# A nanobody against an archaeal MoaD/ThiS family protein

An isoleucine sits just ahead of the closing His-Gly-Gly of the target, a MoaD/ThiS family protein from a Thermoprotei archaeon, and the starting nanobody gathers around it. All structures and changes in binding described here are computed, and none is confirmed by measurement.

Target: MKVNVYFYGVLKKFAGYSHIEVEVEENTSIKKLVRAVIKKINKADFAERFYDRNRDFVKPDIVVLINDKDINLLEGEKTIIKEGNKIVFIPSIHGG

Starting nanobody: QVQLQESGGGLVQAGGSLRLSCAASGRTFILIEMGWFRQAPGKEREFVAAIRMQTDYTNYADSVKGRFTISRDNAKNTVYLQMNSLKPEDTAVYYCAALYLDSDDEIQLYWGQGTQVTVSS

Predicted complex (target, then binder):
Amino acid sequence: MKVNVYFYGVLKKFAGYSHIEVEVEENTSIKKLVRAVIKKINKADFAERFYDRNRDFVKPDIVVLINDKDINLLEGEKTIIKEGNKIVFIPSIHGG
Amino acid sequence: QVQLQESGGGLVQAGGSLRLSCAASGRTFILIEMGWFRQAPGKEREFVAAIRMQTDYTNYADSVKGRFTISRDNAKNTVYLQMNSLKPEDTAVYYCAALYLDSDDEIQLYWGQGTQVTVSS
Repeated sequence: MKVNVYFYGVLKKFAGYSHIEVEVEENTSIKKLVRAVIKKINKADFAERFYDRNRDFVKPDIVVLINDKDINLLEGEKTIIKEGNKIVFIPSIHGG
Repeated sequence: QVQLQESGGGLVQAGGSLRLSCAASGRTFILIEMGWFRQAPGKEREFVAAIRMQTDYTNYADSVKGRFTISRDNAKNTVYLQMNSLKPEDTAVYYCAALYLDSDDEIQLYWGQGTQVTVSS
């Protein structure tokens, strides 16, 4: 299945793209999608800004939206994504 | 496109309290996060507090934890900063900031004009 991933703020600069389309298996969680995004971008400076190794997820200062809803209104990291979902990663105003 | 209106600043004695308000208005938008920054004369603007508008998740600068509380009223697109146990070091211009999705699905960051808070000894 295909999902659209959007980057804002400093994440856009490090990624080198405003958005990408990522192909993943059905029943993929947002946590697994984060790993797929890191592999697809394949840039060390992007991964350093984006990913927290201790959490195995995005940095705590990154807001994650699925179809404009914060994942913490859903199932958090375990939220299952669907075909055509719009995934947004935004640095918090705290983290710049 | 979005307008921010701050209120509640003023002069207060040390140990006192103030409550700041910041209302967002304008055309169609979805608020993601709102917060407060402050700038004292001769210093850089510094983070104070932020709240995620959908989830109530909050963050505070270490210097204000336990004294300041940020809250939201989504029906009014407004955030509040309750400032207790104020110190002379809290004297600054306090700026509201809003991170939002506009009608074109673009992320925008807007700043208010600022409101002066002065804490006297």

Numbering runs sequentially along each chain, with no antibody scheme. The isoleucine is target Ile93, in the C-terminal tail. The site also takes in strands bearing Tyr8, Val63, Lys86 and Ile90, and an acidic loop holding Asp68 and Asp70. Every mutation is in the binder, and each mutant is compared with the parent, the best design so far.

## The strand edge and the tail

If Asp105Val is made in CDR3, binding is predicted to be better. Asp105 forms a salt bridge with target Lys86 but lies near the like charge of target Asp68. Valine packs against Lys86, and its backbone hydrogen-bonds to target Tyr8. Relief from repulsion may help outweigh the lost salt bridge. This mutant becomes the parent.

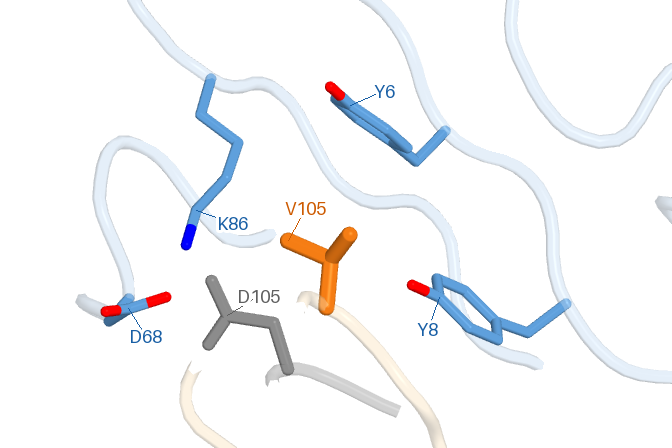
Asp105Val beside target Tyr6, Tyr8, Asp68 and Lys86, with the old side chain gray, the new one orange and target residues blue. The close-ups each come from a single predicted structure, whose polar contacts are dashed; the discussion ignores those that don't recur across predictions.

Relative to the parent, Glu33Leu in CDR1 is expected to bind far worse. Glu33 lies against target Ser92 and Ile93, hydrogen-bonding to the serine and to the isoleucine's backbone. Leucine's side chain cannot make such bonds, a plausible reason why no reliable pose emerges. Glu33 stays.

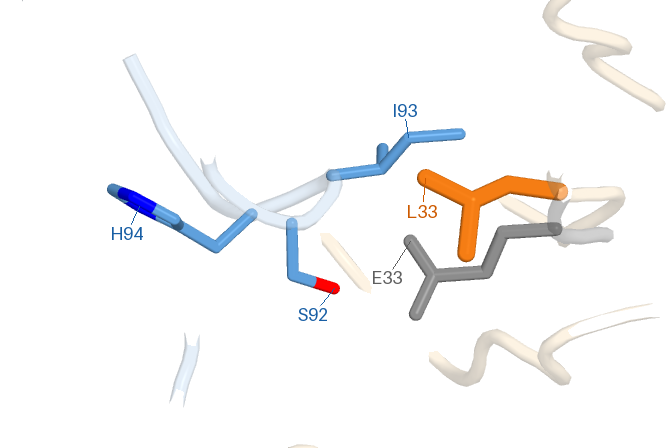
Glu33Leu near target Ser92, Ile93 and His94.

For Ile30Val + Glu33Tyr + Arg52Leu + Leu101Glu, predicted affinity is greatly diminished, and the complex cannot be placed with confidence. The set replaces Glu33 and removes the CDR2 arginine that hydrogen-bonds to the backbone of target Pro60. It also trims Ile30 and adds a negative charge at 101, both near target Asp68. Any of these could contribute, and none is kept.

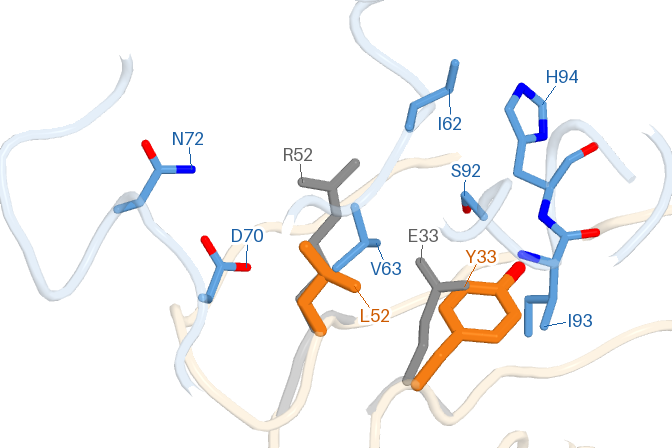
Glu33Tyr + Arg52Leu laid onto the parent's pose, with target Val63, Asp70, Ser92 and Ile93.

## CDR3 over the strands

With Val105Ala + Ile107Phe, binding is expected to be poorer. Alanine keeps the backbone bond to target Tyr8 but no longer reaches Lys86. Phenylalanine adds target Leu65 and Val88 to the Tyr8 and Ile90 that isoleucine touches, while binder Gln54 loses its packing on target Asp70. The wider coverage brings no net benefit in this pair, and the parent stands.

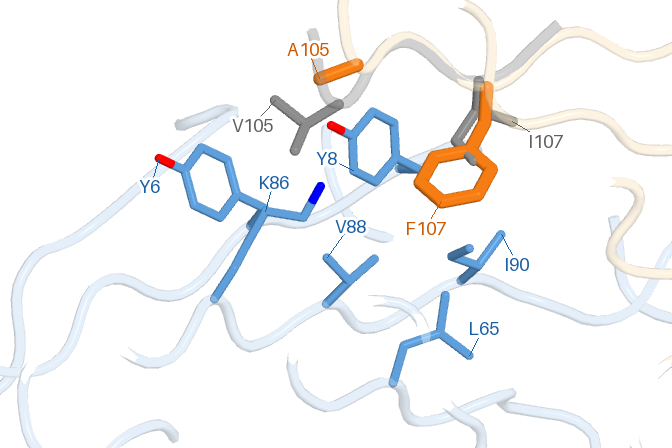
Val105Ala + Ile107Phe among target Tyr8, Leu65, Lys86, Val88 and Ile90.

Against the parent, Leu99Phe + Val105Ile is predicted to bind much worse. Leu99 rests on target Ile93 and Val105 on target Lys86, and enlarging both leaves no dependable pose. A rigid ring might crowd the tail, but the two effects cannot be separated. Both mutations are dropped.

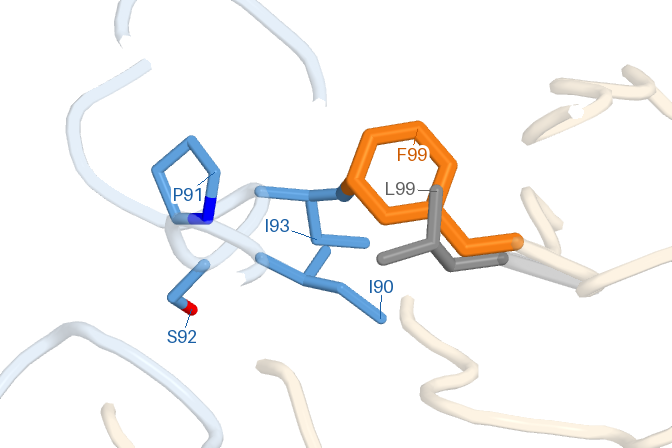
Leu99Phe beside target Ile90, Pro91, Ser92 and Ile93.

## Around Val63 and Tyr8

Predicted affinity improves with Ile30Leu + Ile32Val in CDR1. Residue 30 still lies against target Asp68, and residue 32 against target Val63 and Ile90. The partners are unchanged, so the contacts do not explain the gain. Both mutations pass into the parent.

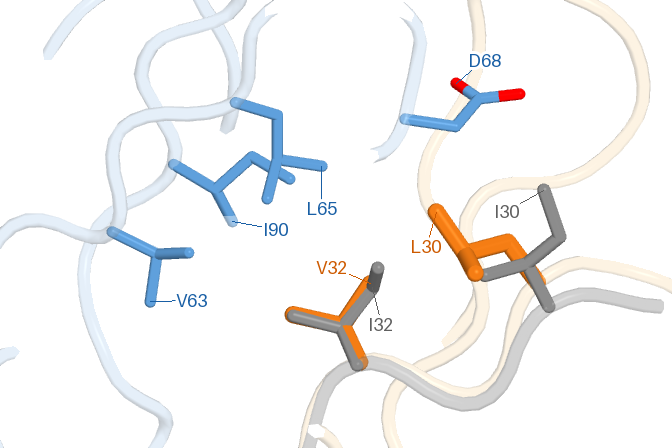
Ile30Leu + Ile32Val with target Val63, Leu65, Asp68 and Ile90.

If Arg52Gln is made, modelled binding is far poorer. Glutamine still covers target Val63 but loses the hydrogen bond to the Pro60 backbone. Binder Tyr57 picks up target Pro60 and Asp61, while binder Thr55 leaves target Leu73. Arginine's reach, and perhaps its charge on this acidic surface, seems to matter. Arg52 is retained.

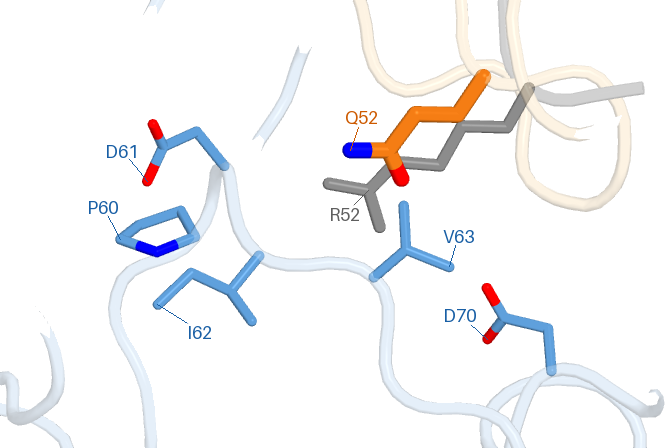
Arg52Gln near target Pro60, Asp61, Val63 and Asp70.

Compared with the parent, Met34Leu + Asp104Glu is predicted to bind worse. Either residue at 34 only grazes target Ile93. In CDR3, Asp104 has a salt bridge to target Lys86 and a bond from its backbone to target Tyr8, whereas glutamate holds no lasting contact. That loss is the likelier cause, and suggests that charge alone is not enough. Neither mutation is kept.

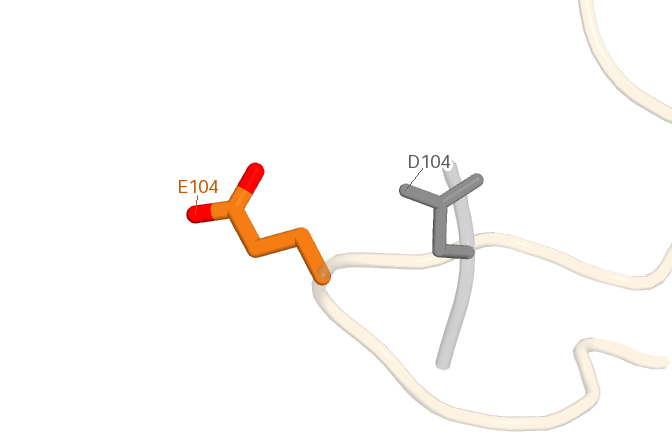
Asp104Glu with the old binder laid onto the new pose, where no target residue is close enough to be drawn.

Asp56Gly + Ile107Val raises predicted affinity. Position 56 in CDR2 has no stable contact before or after, and the smaller Val107 keeps target Tyr8 and Ile90. The contacts leave the gain unexplained, though shedding a negative charge or freeing the loop could help. This mutant is the new parent.

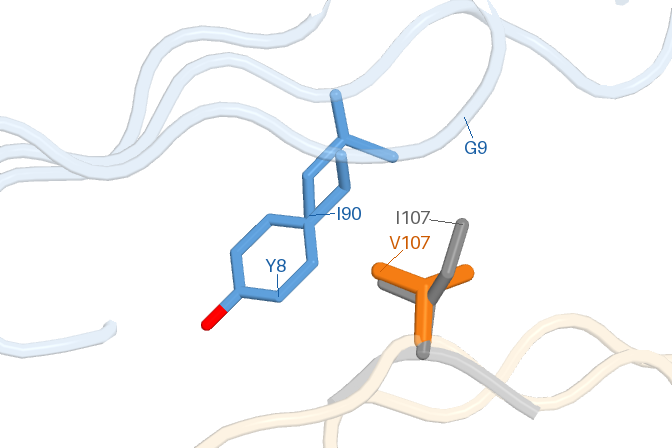
Ile107Val against target Tyr8, Gly9 and Ile90.

## CDR2 and the acidic loop

With Gln54Trp, binding is expected to be much poorer. Gln54 hydrogen-bonds to the backbone of target Asp68 and Asp70 and leans on Asp70 and Leu73. A bulky indole presumably cannot reproduce the amide's fit, and no credible pose is found. Gln54 stays.

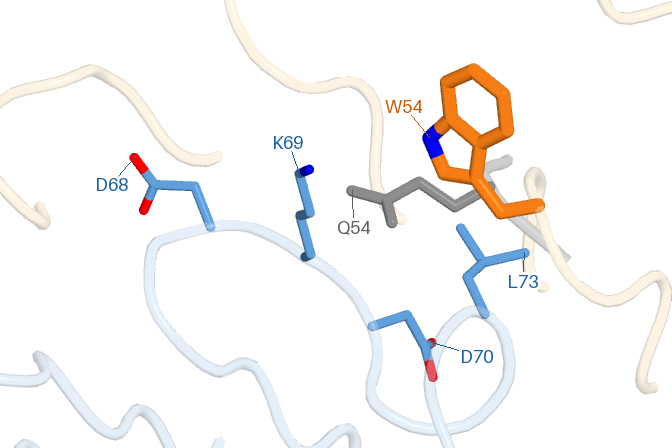
Gln54Trp by target Asp68, Lys69, Asp70 and Leu73.

Relative to the parent, Gly35His + Arg52Pro is predicted to bind far worse, again without a trustworthy pose. Histidine adds bulk where glycine just brushes target Ile93. Proline removes the arginine's bond to target Pro60 and constrains the CDR2 backbone. The result fits a need for Arg52, though either mutation could be responsible. Both are discarded.

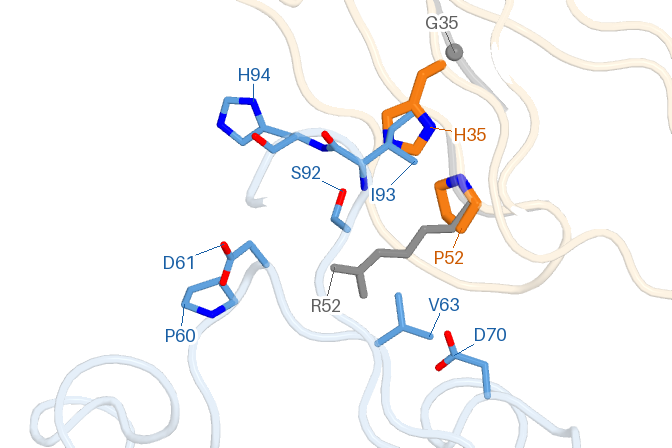
Gly35His + Arg52Pro laid onto the parent's pose, with target Pro60, Val63, Ser92 and Ile93.

For Thr55Val + Val105Leu + Glu106Thr + Gln108Thr, predicted affinity is improved. Val55 adds target Asn72 to the Asp70 and Leu73 that threonine touches. Val105 only skims target Tyr8 in this parent, while leucine packs on target Tyr6 and Lys86 and restores the backbone bond to Tyr8. Positions 106 and 108 have little or no contact. Elsewhere, binder Phe29 gains target Asp68, while binder Val32 and Leu101 lose target Ile90 and Tyr8, respectively. Better packing at 55 and 105 is a reasonable explanation, but no mutation is isolated. All four carry forward.

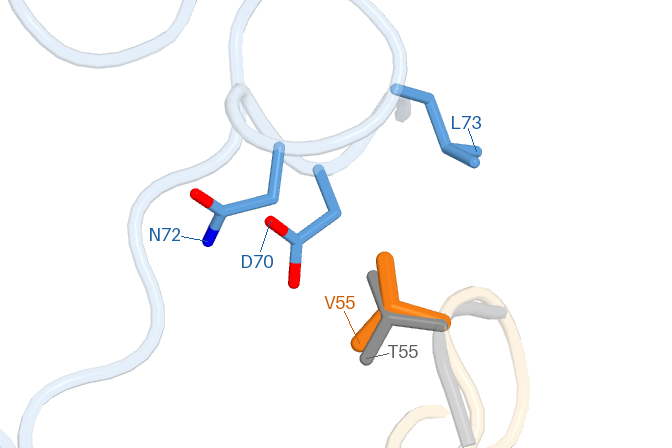
Thr55Val against target Asp70, Asn72 and Leu73.

## The tail and the helical rim

If Leu30Met + Glu33Ile is made, computed binding is far poorer. Methionine keeps the contact with target Asp68. Ile33 packs on target Val63, Ser92 and Ile93 but gives up the hydrogen bonds to the tail, and binder Asn59 and Val107 come away from target His94 and Ile90, respectively. As with Glu33Leu, nonpolar packing appears a poor substitute for those bonds. The parent stands.

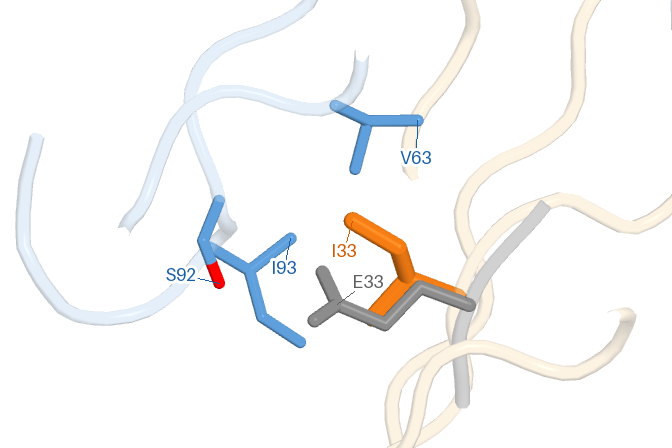
Glu33Ile with target Val63, Ser92 and Ile93.

Tyr57Arg is expected to bind about as well as the parent. Tyrosine rests on target Asn72, in a helix, and arginine makes only glancing contact with Asn72 and Pro60. This CDR2 position seems to contribute little. With no gain, Tyr57 stays.

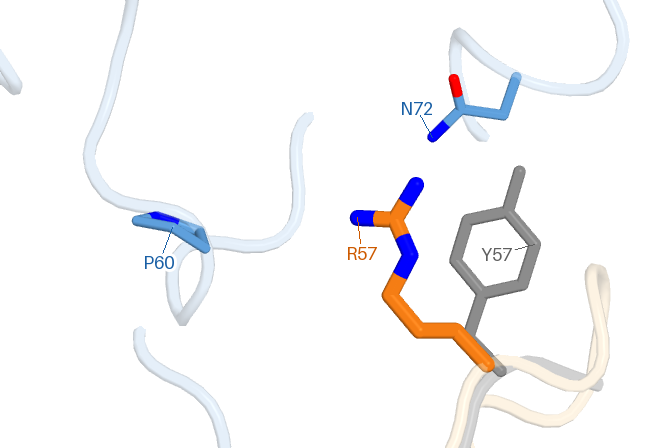
Tyr57Arg near target Pro60 and Asn72.

Predicted affinity falls sharply with Glu33Thr + Asn59Gln. Threonine touches target Ile93 but makes none of glutamate's hydrogen bonds. Gln59 bonds to target Ser92 in place of asparagine's packing on His94, and binder Val107 loses target Ile90. Supplying the Ser92 bond from elsewhere apparently does not make up for the losses. The pair is dropped.

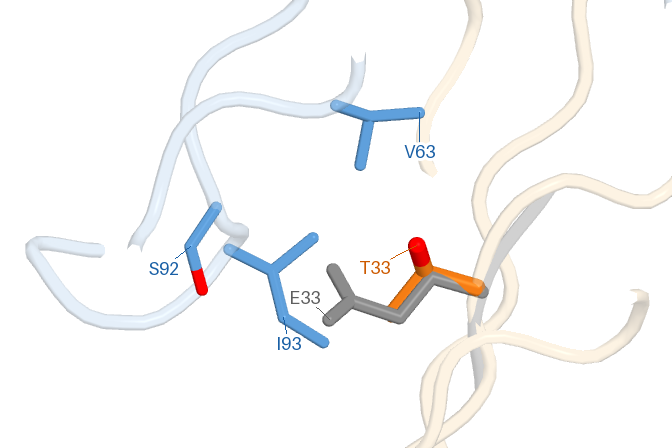
Glu33Thr beside target Val63, Ser92 and Ile93.

## Across the strands and tail

With Val107Tyr + Leu109His, binding is predicted to be much poorer. Tyrosine keeps target Tyr8 and Ile90, adds Gly9 and hydrogen-bonds to the Pro91 backbone. Either residue at 109 scarcely meets target Ile93. The added contacts do not explain the decline, but both mutants with a ring at 107 lose predicted affinity, hinting that bulk is unwelcome. Neither mutation is kept.

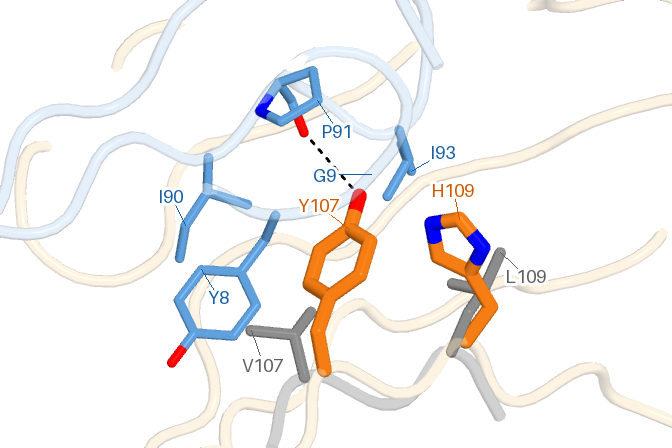
Val107Tyr + Leu109His with target Tyr8, Gly9, Ile90, Pro91 and Ile93.

Against the parent, Phe29Val + Leu101Asp is expected to bind far worse. Valine loses phenylalanine's contact with target Asp68. Asp101 trades packing on target Val88 for a negative charge close to Asp68, recalling the starting Asp105. Lost packing and repulsion may both contribute, and the parent is unchanged.

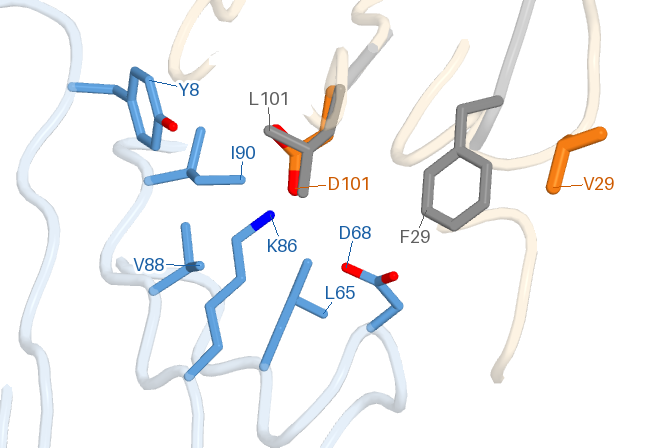
Phe29Val + Leu101Asp near target Tyr8, Leu65, Asp68 and Val88.

Glu33Ser lowers predicted affinity, though less severely than the other mutants at this position. Serine hydrogen-bonds to target Ser92 but loses the packing and the bond to the Ile93 backbone. Binder Phe47 gains target Ile93 and Gly95, and binder Leu101 shifts from target Val88 to Tyr8. Keeping part of the hydrogen bonding at 33 may soften the loss. Glu33 stays.

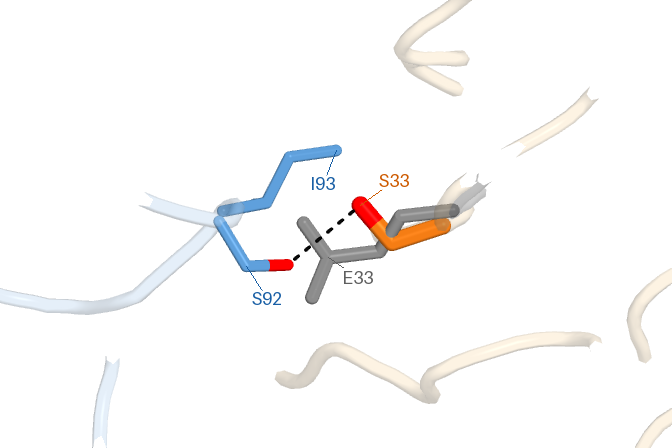
Glu33Ser beside target Ser92 and Ile93.

## The whole interface

The best design is the parent established by Thr55Val + Val105Leu + Glu106Thr + Gln108Thr. It is predicted to bind far better than the start, with a confidently modelled interface, and differs from it by Ile30Leu + Ile32Val + Thr55Val + Asp56Gly + Asp105Leu + Glu106Thr + Ile107Val + Gln108Thr.

Final nanobody: QVQLQESGGGLVQAGGSLRLSCAASGRTFLLVEMGWFRQAPGKEREFVAAIRMQVGYTNYADSVKGRFTISRDNAKNTVYLQMNSLKPEDTAVYYCAALYLDSDLTVTLYWGQGTQVTVSS

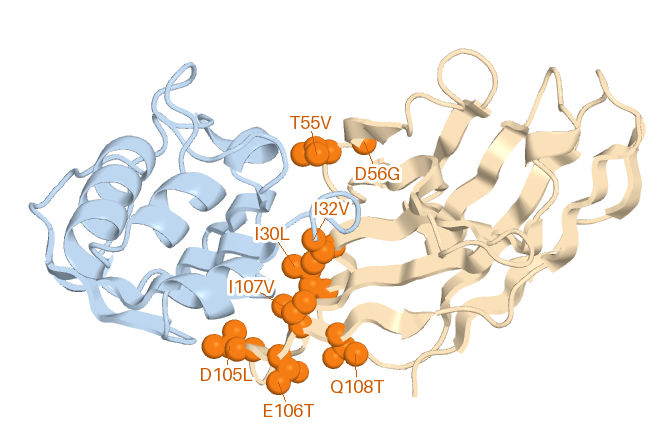
The final complex, with the target pale blue, the binder pale orange and side chains that differ from the start as orange spheres.

The predictions favor keeping three polar anchors on the binder, each supported by a single mutation and each bonded to target backbone. Glu33 holds Ser92 and Ile93, Arg52 reaches Pro60, and Gln54 grips the loop at Asp68 and Asp70.

Around them, the favored surface is largely nonpolar. Binder Phe37, Ala50 and Leu99 surround target Ile93, and binder Phe47 and Asn59 meet His94. Over the target's strands, modest aliphatic side chains suit: Val32 on Val63, Leu101 on Val88, Leu105 on Tyr6 and Lys86, and Val107 on Tyr8 and Ile90. Binder Phe29 and Leu30 cover target Asp68, and binder Val55 meets Asn72 and Leu73. Most of these preferences are less certain, since they come from combined mutations or from positions never varied.

The predictions weigh against replacing an anchor, or placing a negative charge near target Asp68 from binder position 101 or 105. More tentatively, they disfavor extra bulk at 35 or 99, a ring at 107, and lengthening Asp104. Added contacts alone do not ensure better predicted binding, particularly when they cost a hydrogen bond to the target's backbone.